Tuning a minibinder against a bacterial TNT domain-containing protein

The starting design is a helical minibinder of 65 residues that lies across strands and loops of its target, a bacterial TNT domain-containing protein.

Target sequence: MGDLTLRRAVLLLALAASACAGPPPLPPGARPDLAREWVTPQGYRWPPDNGFGERATYLVLPPGMLLDRFGQDNGRFFSPRGAAFGARALPSDCATLPYRVYRVQAPLLARVGYALPWFGEPGGATQLLTDASAEQLLADGTLVAVPGGEAPCPR

Starting design: DEEELEDAIEIFADMLRLLFKDPEVGKQLLKHFSKKEVKEIRKKLKDMSPEELIMLYMKVFMSPN

The two are predicted to dock like this:
């Protein structure tokens, strides 16, 4: 045991550096390969402006449009049915998310645009943001759930 | 303004192109067109103008069959 004081200092620095410099844990539901640069102790580093690129606008969607969503029905984000998962720029593990398809039954106002590249994902899917959640729109009949088929996950 | 309107039209046209590519919409298209015609429509979606896409939508979803 040459320099016990140095070995203790090196060990303590390694433990302290590991404890202090360790990345924050991934939020629940995050995909396992999500780069830690997208995470803070408070959660995900969310994109500005709800993830919309520069061309976002408002549209009234007519009846017959088909939308889908990854996530619980309490959310307000949709895509046209079948948009690739990575094009939605989500941090989540696709396989663990609920997936539903909806048909528009009555005129539906939404902010529409293209998803900003984010979370190391390419983005670019058409993205819709509604004022009411999917569950509220189902309850008032503006949307109806339809058979979804396979979720458009990677692979 | 005019730029915002142009953006809205193009986004909506893109949504209509995706709609008409959807296999479930194929059943609706077949109420108005033959199988051969549906195949040709789907090949031409990227080249259809917003006006043509809107007219197709009205024919397929707004007309009784």
């Amino acid at each position: 045991m040459g320099d016990l004081t140095l070995r203790r200092a090196v060990l303590l620095l390694a433990l302290a550096a590991s404890a202090c410099a360790g990345p924050p844990p991934l939020p629940p539901g995050a995909r396992p390969d999500l780069a830690r640069e997208w995470v803070t102790p408070q959660g995900y580093r969310w994109p500005p402006d709800n993830g919309f690129g520069e061309r976002a606008t408002y549209l009234v969607l007519p009846p017959g449009m088909l939308l889908d969503r990854f996530g619980q029905d309490n959310g307000r984000f949709f895509s046209p049915r079948g948009a690739a998962f990575g094009a939605r720029a989500l941090p989540s593990d696709c396989a663990t998310l609920p997936y539903r398809v909806y048909r528009v039954q009555a005129p539906l106002l939404a902010r529409v645009g293209y998803a900003l590249p984010w979370f190391g994902e390419p983005g670019g899917a058409t993205q819709l943001l509604t004022d009411a959640s999917a569950e509220q729109l189902l309850a008032d009949g503006t949307l109806v759930a339809v058979p979804g088929g396979e979720a458009p996950c990677p692979r | 303004d005019e730029e915002e309107l142009e953006d809205a039209i193009e986004i909506f046209a893109d949504m209509l192109r995706l709609l008409f590519k959807d296999p479930e919409v194929g059943k609706q298209l077949l109420k108005h067109f033959s199988k051969k015609e549906v195949k040709e429509i789907r090949k031409k979606l990227k080249d259809m103008s917003p006006e043509e896409l809107i007219m197709l939508y009205m024919k397929v979803f707004m007309s009784p069959n």

The binder's first helix provides most of the interface. Its I11, F12, M15, L18 and L19 cover a largely hydrophobic surface, while acidic side chains reach target R55, R81 and Y114. The fourth helix rests against target P62, P63 and G64. Nothing here has been measured in a laboratory: the structures and all effects on binding are computed.

1. Binder L18, in the first helix, rests on target P80. Is L18Q likely to harm binding? Result: Yes, it is predicted to be very harmful, and the starting design is kept. The variant cannot be placed reliably on the target, perhaps because polar glutamine covers the proline ring less well in this design.

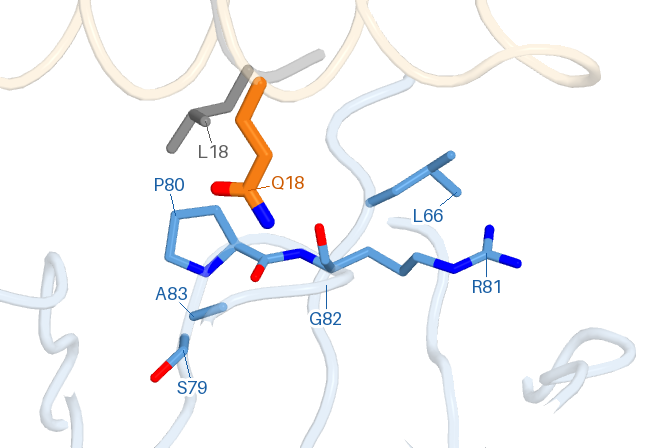
L18Q laid onto the earlier pose, with the old side chain gray, the new one orange, and target residues including P80 and R81 blue. Here and below, any dashes link polar atoms that lie close in one sampled model; only those that persist from model to model count as bonds in the text.

2. Binder E10, in the first helix, only grazes target R55 and Y114. If we introduce E10R, does binding go down? Result: No, predicted binding rises sharply, and E10R is carried forward. The new arginine sits near target R55, where two positive charges would ordinarily repel, so this contact does not explain the gain.

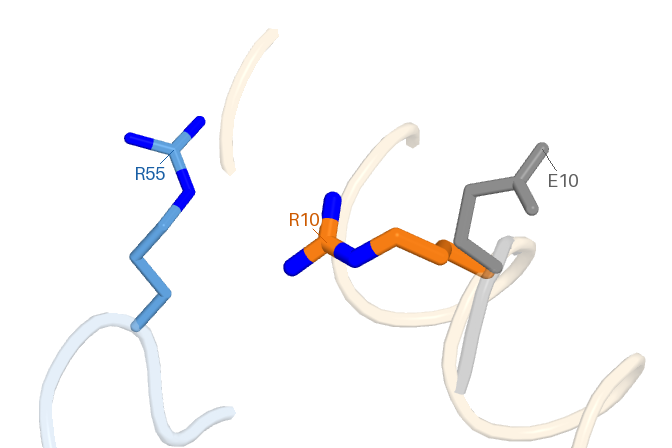
E10R beside target R55.

3. Binder F61, in the fourth helix, lies against target G64. Does F61Y favor or disfavor binding? Result: It is predicted to do neither, and the change is not kept. Tyrosine meets the same glycine, suggesting that either flat ring can cover this stretch of backbone.

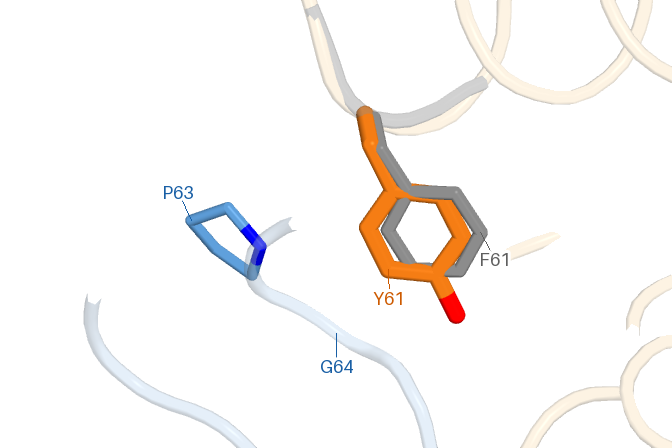
F61Y beside target P63 and G64.

4. Binder D14, in the first helix, hydrogen-bonds to target Y114. Should D14Y be considered a downgrade from the best design so far? Result: Yes, a large predicted downgrade, so D14 stays. No dependable binding arrangement emerges. A bulky ring probably cannot reproduce the bond made by the short aspartate.

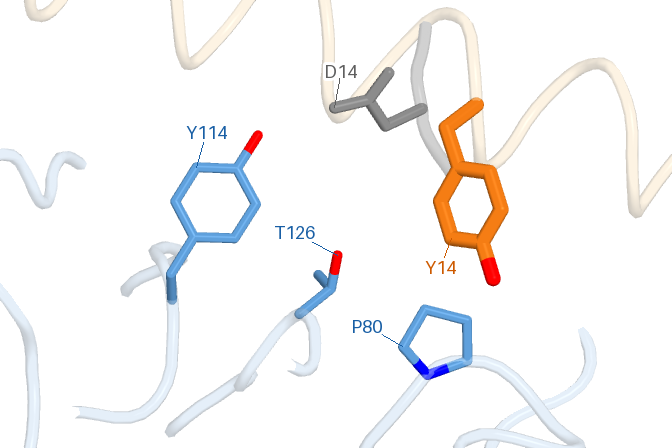
D14Y with target P80, Y114 and T126.

5. In the first helix, binder R10 lies near target R55, and binder I11 nestles against target V112 and Y114. Is it true that with R10A and I11T the binder falls short of the best design so far? Result: True, it is predicted to bind far less well, and both changes are dropped. The binder sits differently, with A10 making no lasting contact and T11 touching target R55. Trading isoleucine for a smaller, polar residue may release a hydrophobic anchor, but losing the arginine could also matter.

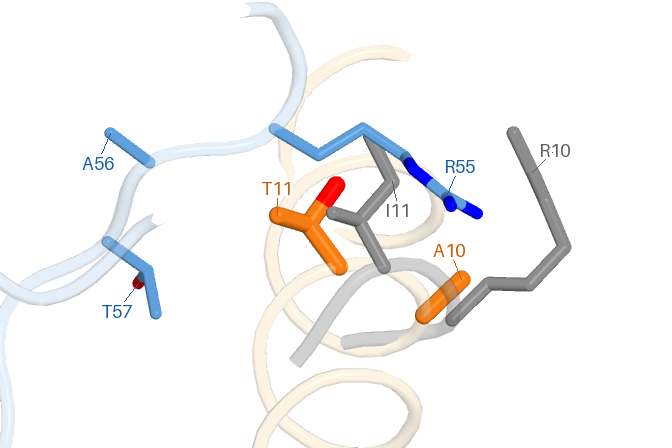
R10A and I11T near target R55, A56 and T57, with the old binder laid onto the new pose.

6. Also in the first helix, binder D7 forms a salt bridge with target R55, and binder L16 touches target M65. Are D7T and L16Y together likely to harm binding? Result: Yes, the predicted harm is large, and neither is kept. Binder T7 still touches target R55 but has no charge to pair with it, while binder Y16 meets target P62 and M65. Binder F12 loses touch with that methionine. The missing salt bridge, crowding by tyrosine, or both may be responsible.

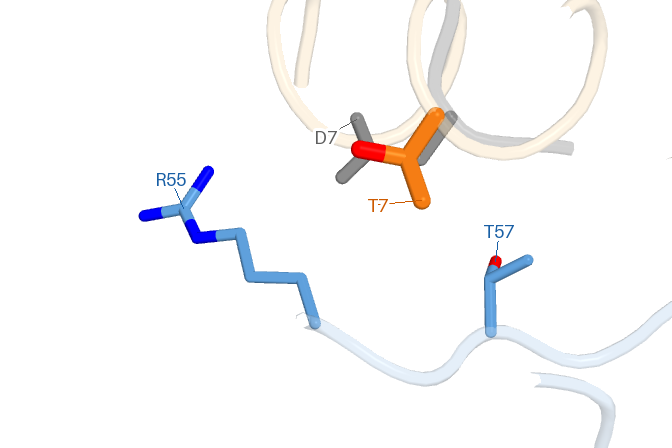
D7T near target R55 and T57.

7. Binder D7 pairs with target R55, and binder R10 sits close to the same arginine. If we introduce D7E and R10E, does binding go down? Result: Yes, predicted binding drops steeply, so D7 and R10 stay. The variant has no trustworthy placement. Undoing the gain of round 2 is a likely cause, and the effect of the longer acid at position 7 cannot be separated from it.

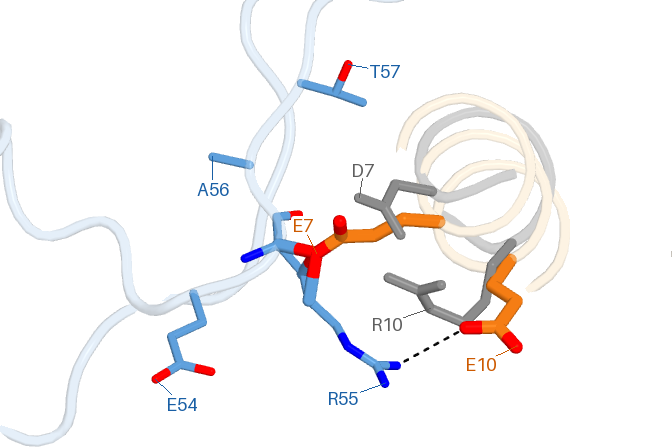
D7E and R10E near target E54, R55 and T57.

8. Binder M15, in the first helix, sits among target L61, M65, P80, T126 and L128, while binder R10 neighbors target R55. Do R10T and M15W together favor or disfavor binding? Result: They strongly disfavor it in the prediction, and both are dropped. Binder W15 keeps the methionine's partners, adds target L67 and hydrogen-bonds to the backbone of target L66. Binder T10 only brushes target R55 and Y114. The added contacts do not explain the loss, which may reflect a strained fit for the rigid ring or the removal of binder R10.

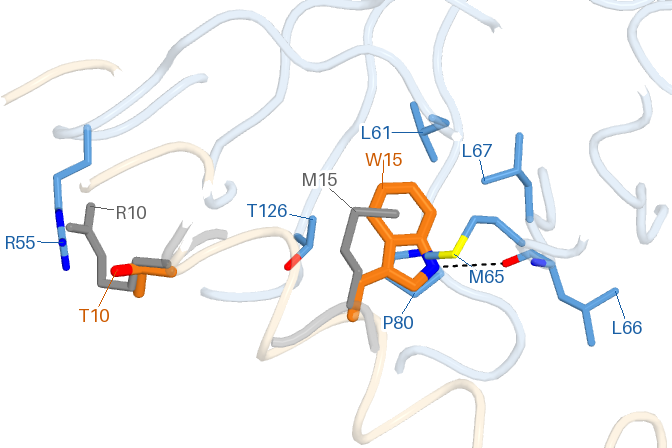
R10T and M15W with target R55, L61, M65, L66, L67 and P80.

9. Binder G26, in the second helix, has no lasting contact with the target, and binder F61 covers target G64. Is the variant with G26D and F61Y a downgrade from the best design so far? Result: No, it is a predicted upgrade, and both changes join E10R. Binder D26 stays off the target, and binder Y61 still covers the glycine. Nearby, binder E24 now touches target L66 and V146 and forms a salt bridge with target R103. Since F61Y alone is neutral in round 3, G26D may reposition the loop carrying E24, by itself or with the tyrosine's help.

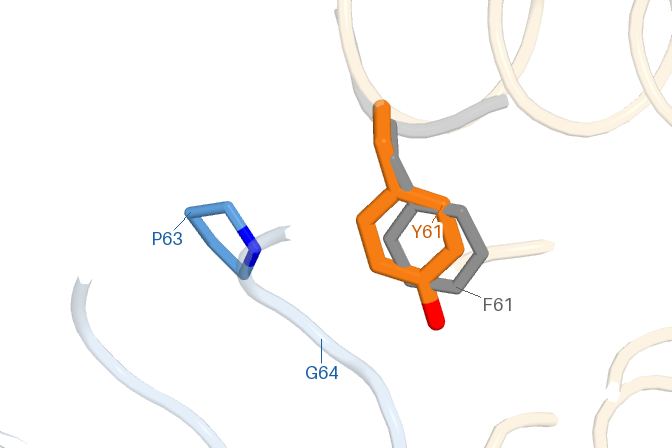
F61Y with target P63 and G64.

10. In the first helix, binder L18 rests on target P80, and binder L19 on target M65 and L66. Is it true that with L18Q and L19V the binder no longer matches the best design so far? Result: True, it is expected to bind much less well, and both leucines stay. Its position on the target becomes uncertain. Reduced hydrophobic coverage is a plausible cause, though this round cannot assign it to either change.

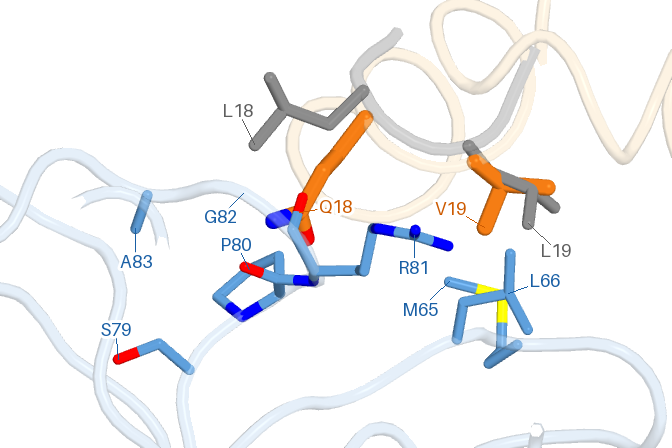
L18Q and L19V laid onto the earlier pose, near target M65, L66, P80 and R81.

11. Binder Y57, in the fourth helix, touches target P62 and hydrogen-bonds to the backbone of target P63, while binder L19 covers target M65 and L66. Are L19V and Y57F likely to harm binding? Result: Yes, they are predicted to be very harmful, and neither is kept. Binder V19 meets target P62 and M65 but misses L66. Binder F57 retains target P62 but lacks the hydroxyl for the hydrogen bond. Either loss could contribute, and contacts shift along the first helix as well.

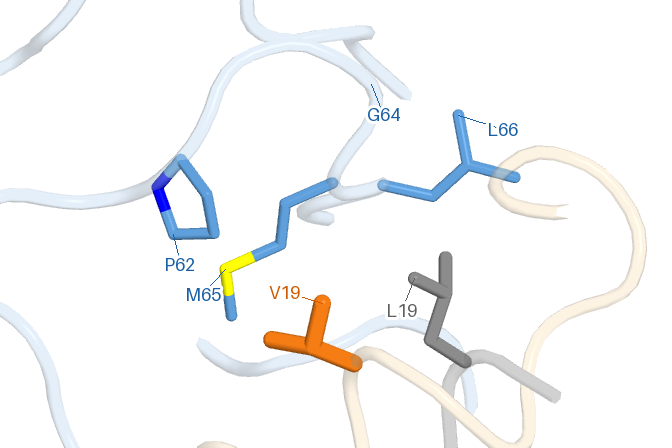
L19V with target P62, G64, M65 and L66.

12. If we introduce L19V alone, shortening the binder side chain that covers target M65 and L66, does binding go down? Result: Yes, modelled binding drops sharply, and L19 stays. Valine reaches only target M65, and binder F12 and L16 both lose that residue. Leucine's reach probably helps seat the whole helix. This change could be enough to account for rounds 10 and 11.

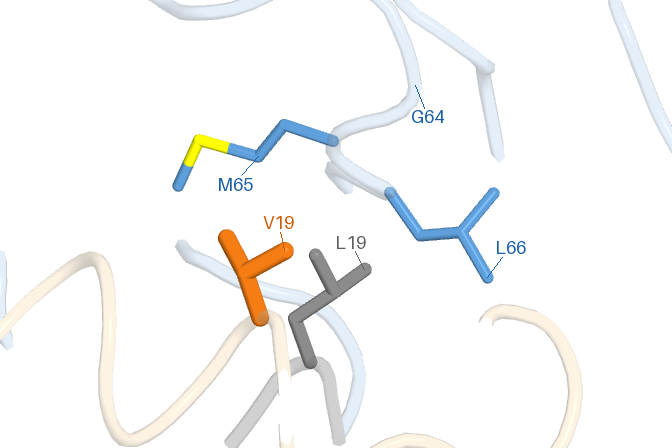
L19V beside target G64, M65 and L66.

13. Does L19Y, which puts a ring in place of the binder leucine on target M65 and L66, favor or disfavor binding? Result: It strongly disfavors predicted binding, and L19 again stays. Tyrosine keeps both partners and adds target G64, but binder E24 loses target V146. Taken with valine, this suggests a site that is particular about size and shape.

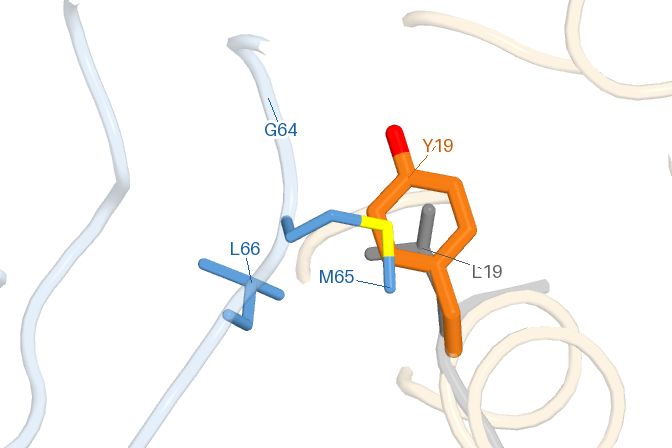
L19Y beside target G64, M65 and L66.

14. Binder I9 belongs to the first helix but makes no persistent contact with the target. Should I9M be considered a downgrade? Result: No, it is essentially a lateral move in the prediction, and it is not adopted. Methionine also stays clear of the target, which probably explains why so little changes.

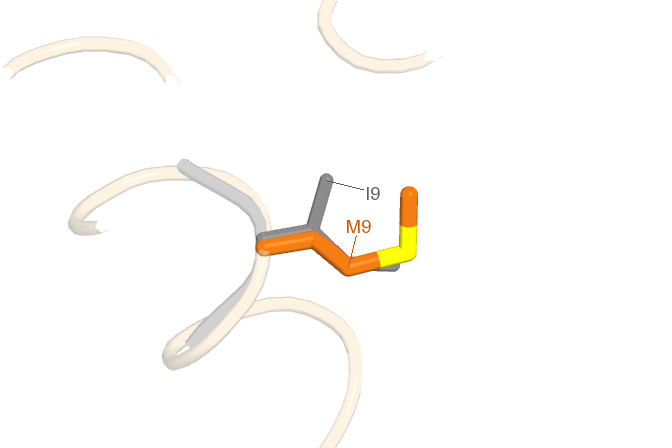
I9M, with no target residue near enough to be drawn.

15. In the best design so far, binder L18 still rests on target P80. Is it true that L18Q makes this design bind less well? Result: False, it is predicted to bind about as well, though L18 is retained. Glutamine keeps the proline contact and hydrogen-bonds to the backbone of target R81. The contrast with round 1 suggests that the changes adopted since then steady the binder enough to accommodate it.

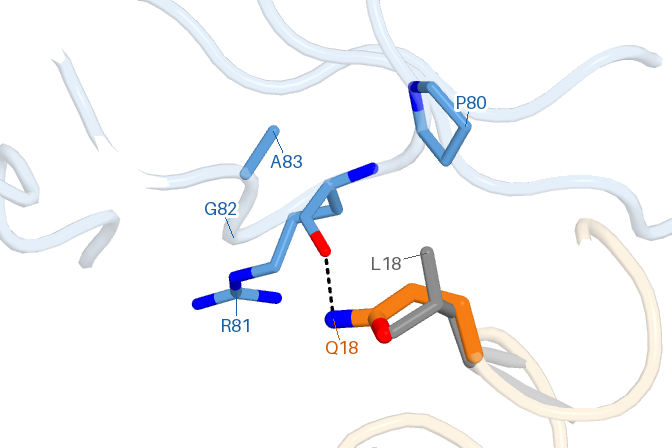
L18Q near target P80, R81, G82 and A83.

16. Binder F12, in the first helix, contacts target L59, P62 and M65. Binder E24, in a loop, touches target L66 and V146 and pairs with target R103. Are F12W and E24F likely to harm binding? Result: Yes, they are predicted to be harmful, and neither is kept. Binder W12 loses target M65. Binder F24 spreads over target L66, R81, V101, V146 and G149 but gives up the salt bridge, and binder D22 loses target L66. The broader contact may fail to make up for the lost charge pair or the altered fit at position 12.

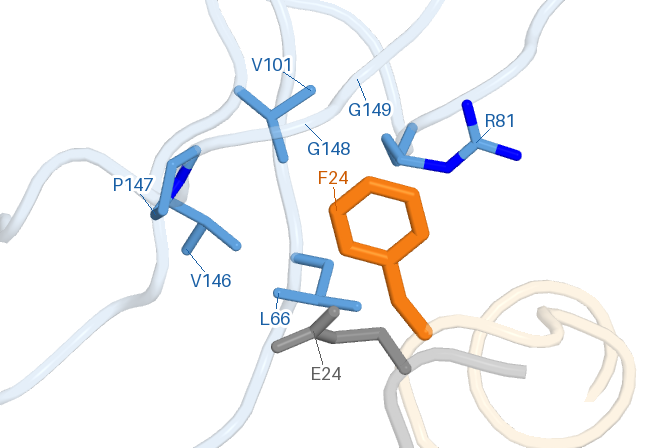
E24F among target L66, R81, V101, V146 and G149.

The best design overall comes from round 9. It carries E10R, G26D and F61Y, has a confidently modelled interface, and is predicted to bind far better than the start. In this complex, binder R10 also hydrogen-bonds to target Y114, a possible part of its benefit.

Final design: DEEELEDAIRIFADMLRLLFKDPEVDKQLLKHFSKKEVKEIRKKLKDMSPEELIMLYMKVYMSPN

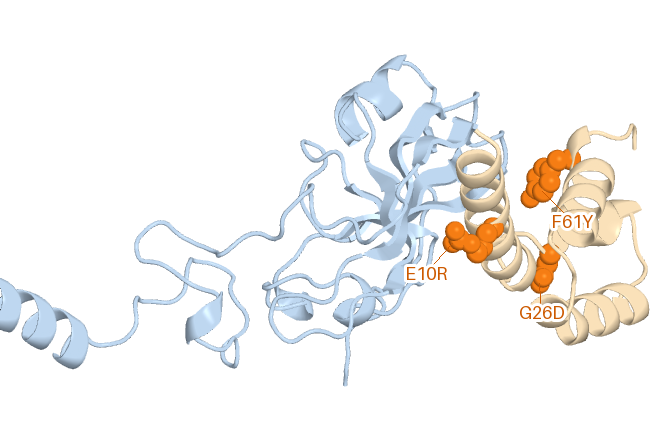
The final complex, with the target pale blue, the binder pale orange, and the side chains from E10R, G26D and F61Y as orange spheres.

What does this target want from a binder? The predictions favor a helix with a closely fitted hydrophobic face: binder I11 on target V112 and Y114, binder F12 on target L59, P62 and M65, binder M15 in the patch around target L61 and L128, and binder L19 on target M65 and L66. Around that face, they favor acids at binder positions 7, 22 and 24 opposite target R55, R81 and R103, with binder D14 and R10 beside target Y114. Aromatic rings at binder positions 57 and 61 cover target P62 to G64.

Within the binder, the predictions tolerate phenylalanine or tyrosine at 61 and methionine at 9, while glutamine at 18 is tolerated in the final design but not the starting one. They argue most directly against valine or tyrosine at 19, tyrosine at 14 and a return to glutamate at 10. Threonine at 7 or 11, tryptophan at 12 or 15, and aromatic rings at 16 or 24 also call for caution, although each appears only alongside another change.